User: The target is a YlxM family DNA-binding protein from Bacillota.

Target sequence: MGKFERMALLSDFYGDLLTERQQEVIRFYYEQDLSLGEIAEHLNITRQAVHDILKRAERALEHYEEKLRLLDSFLKEKGASDPQEGR

Starting nanobody, numbered sequentially along the chain: QVQLQESGGGLVQPGGSLRLSCAASGFTFSRYGMSWVRQAPGEGREWVSYIVRNGSYTYYADSVKGRFTIARDNVKNTLYLLMDSLKSDDTAVYYCARLRPNSPSNLFGGLLDVWGQGTQVTVSS

Predicted complex (target, then binder):
């Protein structure tokens, strides 16, 4: 699974647990395909600030998945590949 | 009032096609992932398909892969299920459902929180 696909799913499951600013940056970057510079112009902040917000948002989404496993459960329910045949 | 209303079901012969629609109202449709779920007579509910909130990625149960297509129109607030090559095993009531957002107050609820009333699809010769 590619990073953009993974972040789209994690945002569906956990996005509302992020701060509003984190949600905006995730949507601009992963859903609207804006560059960090374009997001920085839109929000009137520095490109480095956008990068920091994005990285914190990504870590938060992965942390929620680490604890709650909703994406893993979803992939198992839809019949995602099981590499351990017969286990 | 959060509401989902399915339409487009009906009677069709094997090999036929149908397009289901699900009209959403009372919430910001583009902020939610959406599923189709079906229930055949005398059976439990079976997940059919899911689409992420912006429409970029779609997922299907193995039983419908290659035959069904989920789509959404976030301008018209409508979810679709295009069903081709229908078989008798596809006979069921089809529901659209909204992926429940996680929040501090309901982290451990079920995955789907709002359901439509369903539309009947019957495949028989």
């Amino acid at each position: 699974m590619g990073k953009f696909e993974r972040m789209a799913l994690l945002s569906d499951f956990y996005g509302d647990l992020l701060t509003e600013r984190q949600q905006e940056v995730i949507r601009f970057y992963y859903e609207q395909d804006l560059s960090l510079g374009e997001i920085a112009e839109h929000l009137n902040i520095t490109r480095q600030a956008v990068h920091d917000i994005l990285k914190r948002a990504e870590r938060a989404l992965e942390h929620y998945e680490e604890k709650l496993r909703l994406l893993d459960s979803f992939l198992k329910e839809k019949g995602a590949s099981d590499p351990q045949e017969g286990r | 009032q959060v509401q989902l209303q399915e339409s487009g079901g009906g009677l069709v012969q094997p090999g036929g096609s149908l397009r289901l629609s699900c009209a959403a109202s009372g919430f910001t449709f583009s902020r939610y992932g959406m599923s189709w779920v079906r229930q055949a007579p005398g059976e439990g509910r079976e997940w059919v398909s899911y689409i992420v909130r912006n429409g970029s990625y779609t997922y299907y149960a193995d039983s419908v892969k290659g035959r069904f297509t989920i789509a959404r129109d976030n301008v018209k607030n409508t979810l679709y299920l295009l069903m081709d090559s229908l078989k008798s095993d596809d006979t069921a009531v089809y529901y659209c459902a909204r992926l429940r957002p996680n929040s501090p107050s309901n982290l451990f609820g079920g995955l789907l929180d709002v359901w439509g009333q369903g539309t009947q699809v019957t495949v028989s010769s």

Advisor: The structures and binding outcomes here are all predictions, with no experimental measurements behind them.

User: What is your verdict on L111V: a help, a hindrance, or neither for binding?

Advisor: A predicted hindrance. Leu111 in the binder's CDR3 rests against target Leu70, and the valine variant has no reliable placement on the target. The shorter side chain may not reach that hydrophobic partner. The starting design stays as the template, which changes only when a trial improves on it.

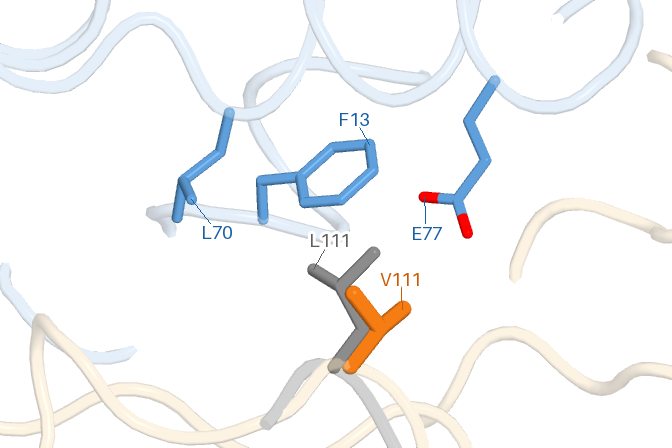
L111V near target Phe13 and Leu70, with the old side chain gray, the new one orange and target residues blue. Throughout, dashed lines are the polar contacts of just the one model drawn; only those that persist from model to model count as bonds in the text.

User: Classify the effect of Y57H with F108W on binding: increased, decreased, or unchanged.

Advisor: Decreased, by prediction. CDR2's Tyr57 lies against target Phe4, Glu5 and Ala8, while CDR3's Phe108 has no stable partner. Histidine may cover that helical patch less well, but the new contacts are uncertain and neither substitution can be blamed alone.

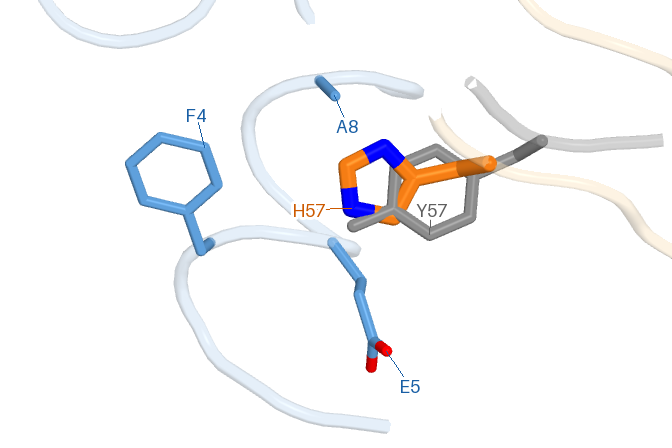
Y57H beside target Phe4, Glu5 and Ala8.

User: Would you expect R53K with L107P to destabilise the complex?

Advisor: Yes, the complex is likely destabilised. CDR2's Arg53 forms a salt bridge with target Asp12 and hydrogen bonds to the Ser11 and Asp12 backbone, while CDR3's Leu107 contacts target Leu17. No clear binding mode emerges afterwards. Lysine keeps the charge but offers fewer hydrogen bonds, and proline restricts the loop, so either could be responsible.

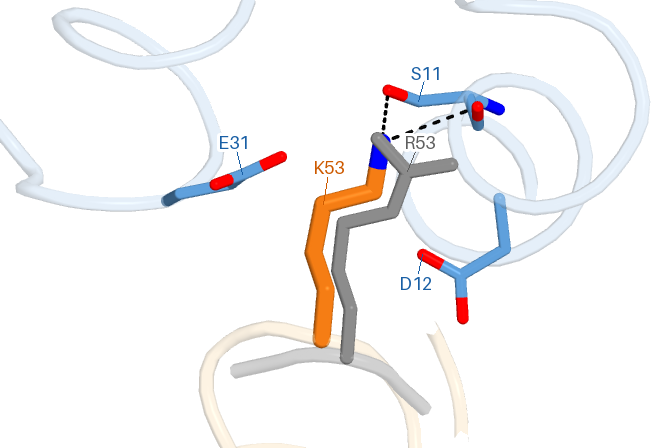
R53K near target Ser11, Asp12 and Glu31.

User: Say what G33Y does to the interaction.

Advisor: It is predicted to loosen it. Gly33 in CDR1 just grazes target Asp12, and the tyrosine variant cannot be placed with confidence. There is probably too little room for a ring.

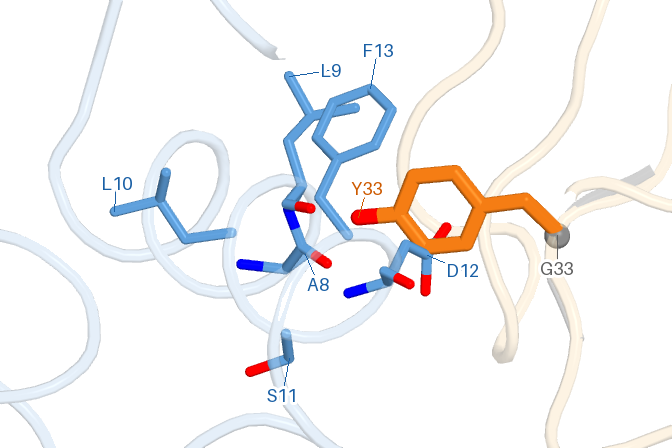
G33Y overlaid on the template's pose, near target Leu9, Asp12 and Phe13.

User: Is Y50I a help, a hindrance, or neither?

Advisor: A large predicted hindrance. CDR2's Tyr50 sits against target Leu9 and Phe74 and hydrogen bonds to Asp12. The variant's contacts are unresolved, but isoleucine has neither the ring nor the hydroxyl, suggesting that hydrophobicity alone is insufficient here.

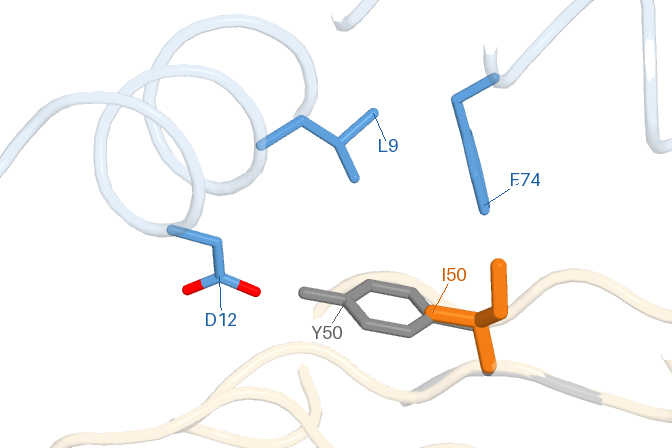
Y50I overlaid on the template's pose, with target Leu9, Asp12 and Phe74.

User: How would you classify the effect of S103Y on binding?

Advisor: Predicted binding is decreased. Ser103 in CDR3 only brushes target Leu17, and with tyrosine the binder finds no convincing position. So faint a contact does not explain the loss.

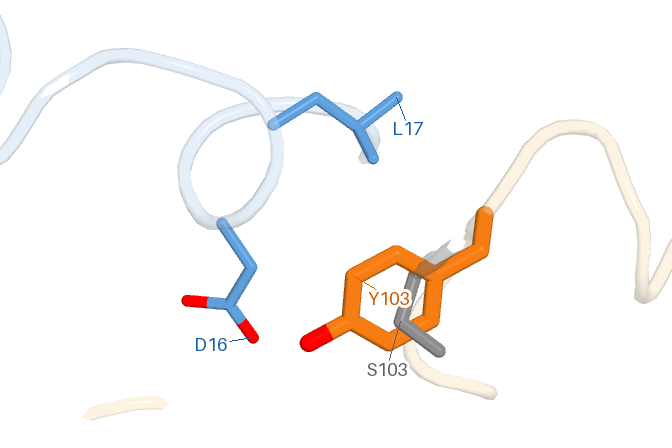
S103Y near target Asp16 and Leu17.

User: Would P101R destabilise the complex?

Advisor: Yes, that is the prediction. CDR3's Pro101 lightly touches target Asp16. Arginine could in principle pair with that acid, but no dependable arrangement appears. Proline's rigidity may matter more to this loop than an added charge.

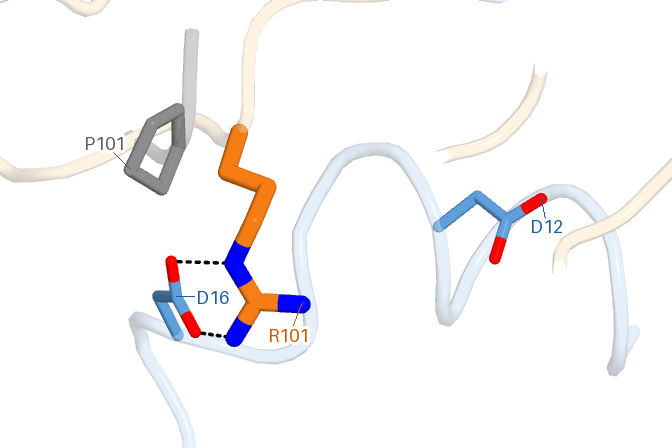
P101R near target Asp12 and Asp16.

User: What does R31W do to the interaction?

Advisor: It loosens the modelled interaction. Arg31 in CDR1 hydrogen bonds to target Gln23 but sits near the like charge of target Arg27. Tryptophan removes that repulsion, yet leaves the binding geometry uncertain. Its bulky ring may suit this polar spot poorly.

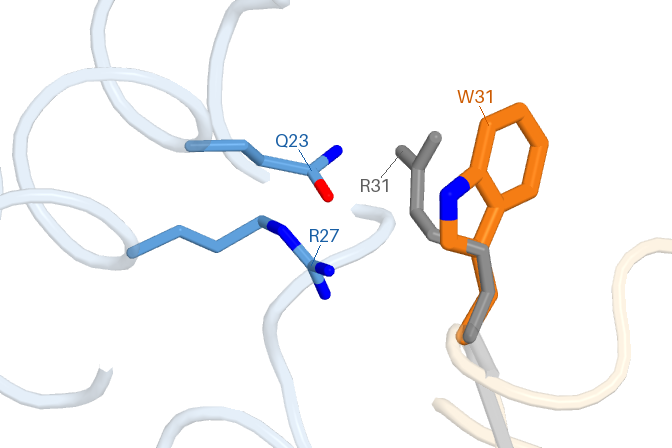
R31W beside target Gln23 and Arg27.

User: What is your verdict on S56K?

Advisor: A predicted help. Ser56 in CDR2 has no lasting contact, whereas Lys56 forms a salt bridge with Asp33 in a target loop. Length and positive charge together probably bring that acid within reach. Binder Leu111 also gains contact with target Phe13. S56K joins the template.

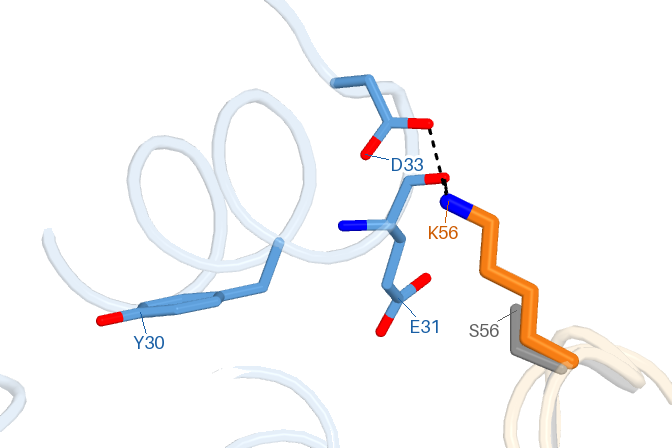
S56K near target Tyr30, Glu31 and Asp33.

User: Classify the effect of Y57R with L99Y on binding.

Advisor: Greatly decreased, by prediction. The binder gives up the ring covering target Phe4, Glu5 and Ala8, and enlarges CDR3's Leu99, which nestles against target Asp12 and Phe13. The variant has no trustworthy placement. Lost packing, crowding or both could be the cause.

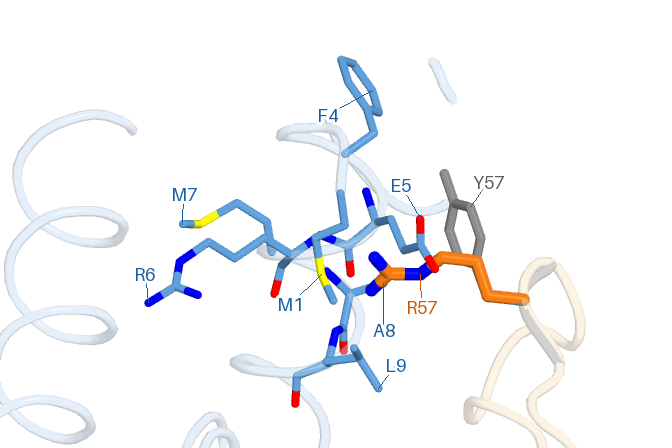
Y57R overlaid on the template's pose, near target Phe4, Glu5 and Ala8.

User: Would you expect N102V to destabilise the complex?

Advisor: No, it is expected to be stabilised. CDR3's Asn102 hydrogen bonds to the backbone of target Phe13 and touches Leu17. Val102 bonds to that backbone through its own and settles against target Tyr14, Leu17 and Leu68, a hydrophobic cluster that plausibly prefers a nonpolar side chain. Binder Pro101 also closes on target Asp16, while binder Leu111 loses Phe13. N102V enters the template.

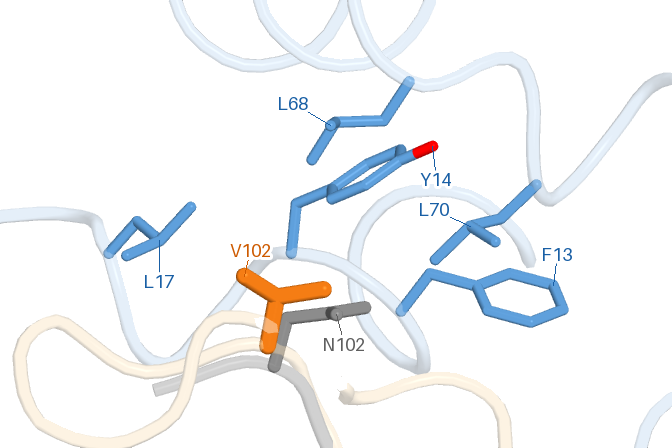
N102V among target Phe13, Tyr14, Leu17 and Leu68.

User: Say what Y57G does to the interaction.

Advisor: It is predicted to loosen it greatly. Glycine leaves no side chain to cover target Phe4, Glu5 and Ala8, and the complex becomes ill-defined. As a lone substitution, it points to Tyr57 as an anchor, though added backbone flexibility may also hurt.

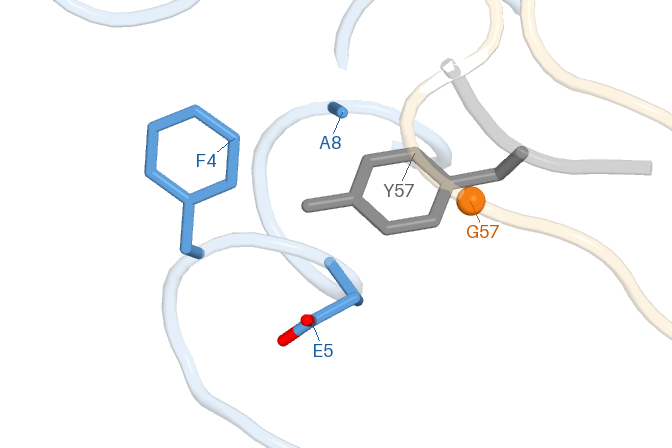
Y57G beside target Phe4, Glu5 and Ala8.

User: Is R31Y with G33R a help, a hindrance, or neither?

Advisor: A major predicted hindrance. In the template, binder Arg31 lies near target Arg27 and binder Gly33 skims target Asp12; where their replacements sit is unclear. The result echoes the earlier bulky substitutions at both CDR1 positions, but their shares cannot be separated.

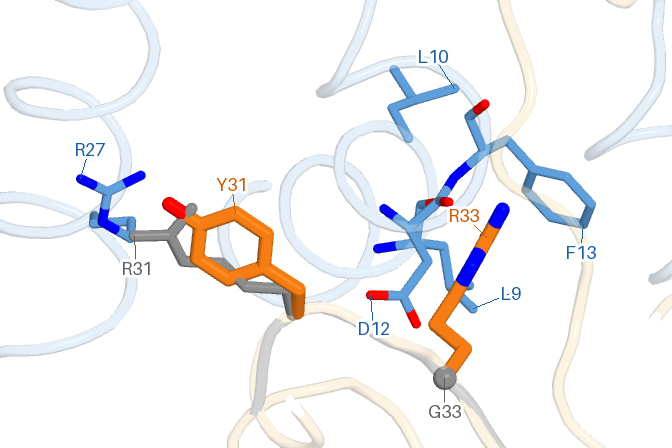
G33R and R31Y overlaid on the template's pose, near target Asp12, Phe13 and Arg27.

User: Is binding increased, decreased, or unchanged with G109L?

Advisor: Computed binding is sharply decreased. CDR3's Gly109 grazes target Leu70, while leucine finds no consistent partner. The binder shifts, its Tyr57 gaining a hydrogen bond to the target Glu5 backbone and its Tyr50 losing target Leu9. These changes hardly explain so large a drop; the loop may need a shape that glycine allows.

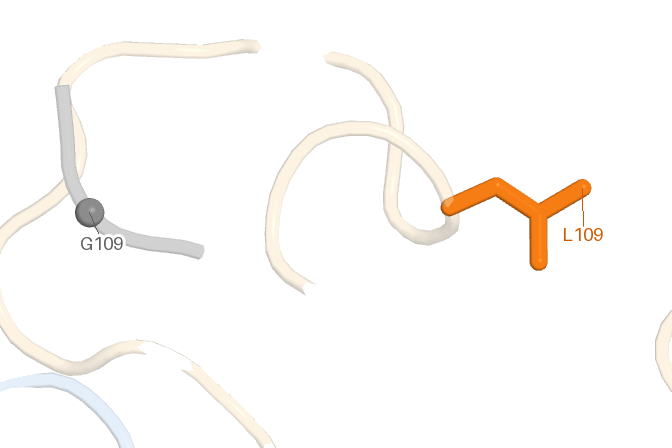
G109L, with the previous binder overlaid on the new pose.

User: Would N54S destabilise the complex?

Advisor: No, the prediction is a more stable complex. CDR2's Asn54 scarcely reaches target Tyr30 and Glu31, whereas Ser54 rests against Glu31. Binder Lys56 now also meets Glu31 and hydrogen bonds to the Tyr30 backbone, and binder Arg53 bonds to target Gln23. The smaller residue may let the loop sit closer, although binder Trp47 and Tyr50 lose target Phe74 and Leu9, respectively. The template takes on N54S.

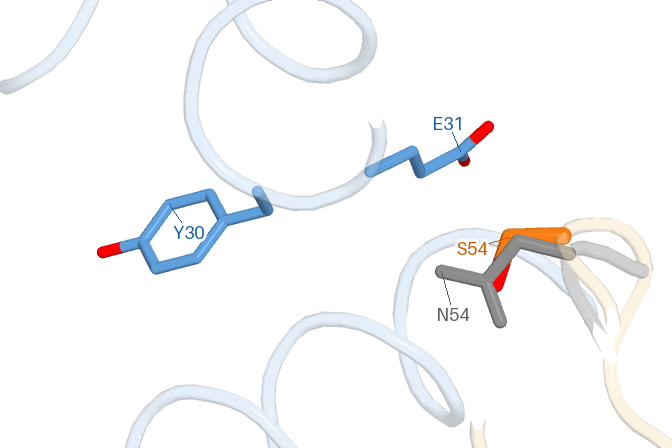
N54S beside target Tyr30 and Glu31.

User: What does Y50R with P101Y do to the interaction?

Advisor: It loosens the predicted interaction severely. Binder Tyr50 engages target Asp12 and Phe74, and binder Pro101 lies against target Asp16; with both replaced, no credible binding mode remains. Each position has already resisted a different substitution, so both may contribute.

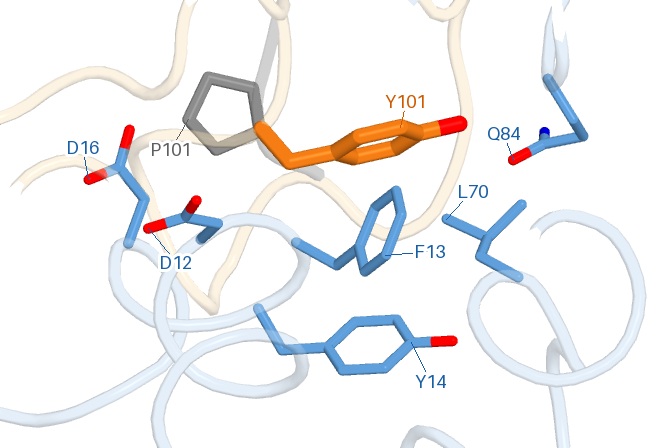
P101Y overlaid on the template's pose, near target Phe13, Tyr14 and Asp16.

User: What is your verdict on R31S with L112H?

Advisor: A predicted help. Binder Ser31 hydrogen bonds to target Arg27, replacing a like-charge encounter. In CDR3, Leu112 contacts target Arg87, whereas His112 only brushes Glu85. The binder shifts: its Ser30 backbone bonds to Arg27, its Trp47 and Tyr50 regain target Phe74 and Leu9, and its Arg53 loses the bond to target Ser11. Relieved repulsion is a plausible reason, but neither substitution is tested alone. Both join the template.

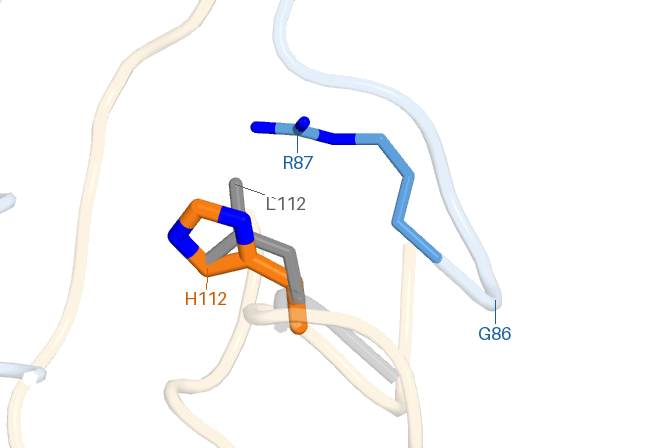
L112H near target Gly86 and Arg87.

User: Classify the effect of R53N with K56A on binding.

Advisor: Strongly decreased, by prediction. Binder Arg53 forms salt bridges with target Asp12 and Glu31 and bonds to Gln23; Asn53 keeps only hydrogen bonds and contact with Asp12. Binder Ala56 loses lysine's hold on target Tyr30, Glu31 and Asp33, and binder Ser30 releases target Arg27. Removing both positive charges probably leaves this acidic surface poorly matched.

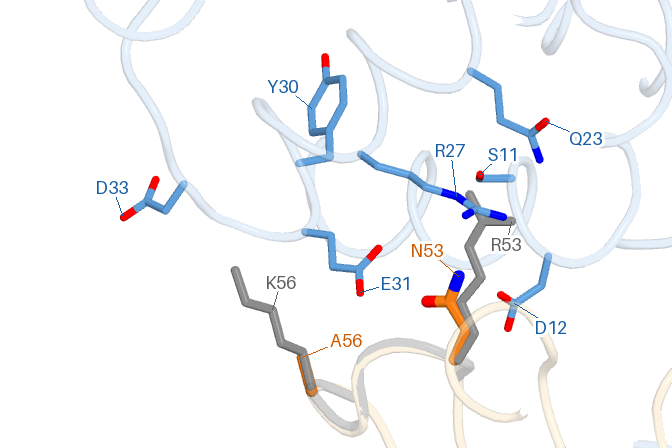
R53N and K56A near target Asp12, Gln23, Glu31 and Asp33.

User: Would you expect Y57K to destabilise the complex?

Advisor: Yes, it is expected to be greatly destabilised. Binder Tyr57 covers target Phe4, Glu5 and Ala8, and the lysine variant has no well-defined placement. A flexible positive side chain seems unable to replace the broad ring, even beside Glu5.

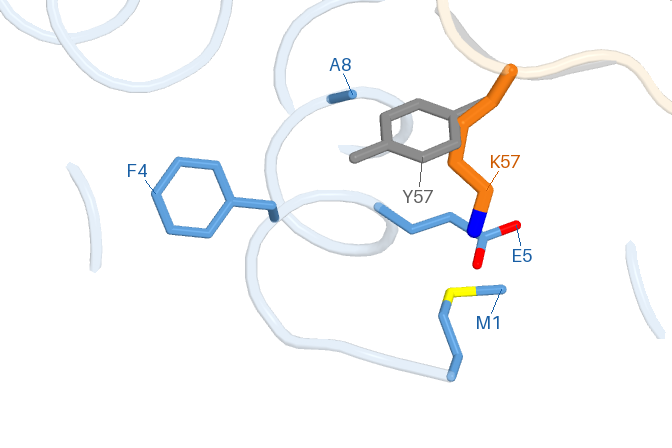
Y57K overlaid on the template's pose, near target Phe4, Glu5 and Ala8.

User: Which design ranks best overall?

Advisor: The template carrying R31S, N54S, S56K, N102V and L112H. It is predicted to bind far better than the start, with a confidently modelled interface.

Final sequence: QVQLQESGGGLVQPGGSLRLSCAASGFTFSSYGMSWVRQAPGEGREWVSYIVRSGKYTYYADSVKGRFTIARDNVKNTLYLLMDSLKSDDTAVYYCARLRPVSPSNLFGGLHDVWGQGTQVTVSS

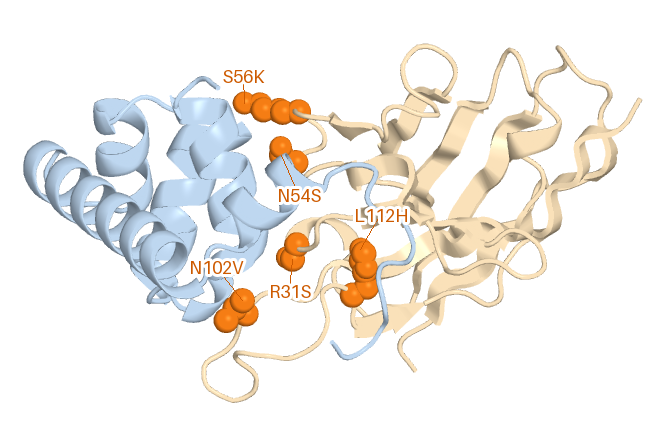
The final complex, with the target pale blue, the binder pale orange and side chains that differ from the start as orange spheres.

User: What does this target want from a binder?

Advisor: The predictions favor tyrosines at binder positions 50 and 57, the first joining target Leu9, Phe74 and Asp12, the second covering Phe4, Glu5 and Ala8. They also favor long, positive side chains in CDR2, Arg53 and Lys56, facing target Asp12, Glu31 and Asp33, with a small serine at binder position 54.

In CDR3, they favor nonpolar Val102 against target Tyr14, Leu17 and Leu68, while keeping the binder's Pro101, Gly109 and Leu111. In CDR1, small, polar Ser31 appears to suit target Arg27, though that evidence comes paired with L112H.

They count against bulky residues at binder positions 31, 33, 103 and 109, against replacing either anchoring tyrosine, and against stripping CDR2 of its positive charges.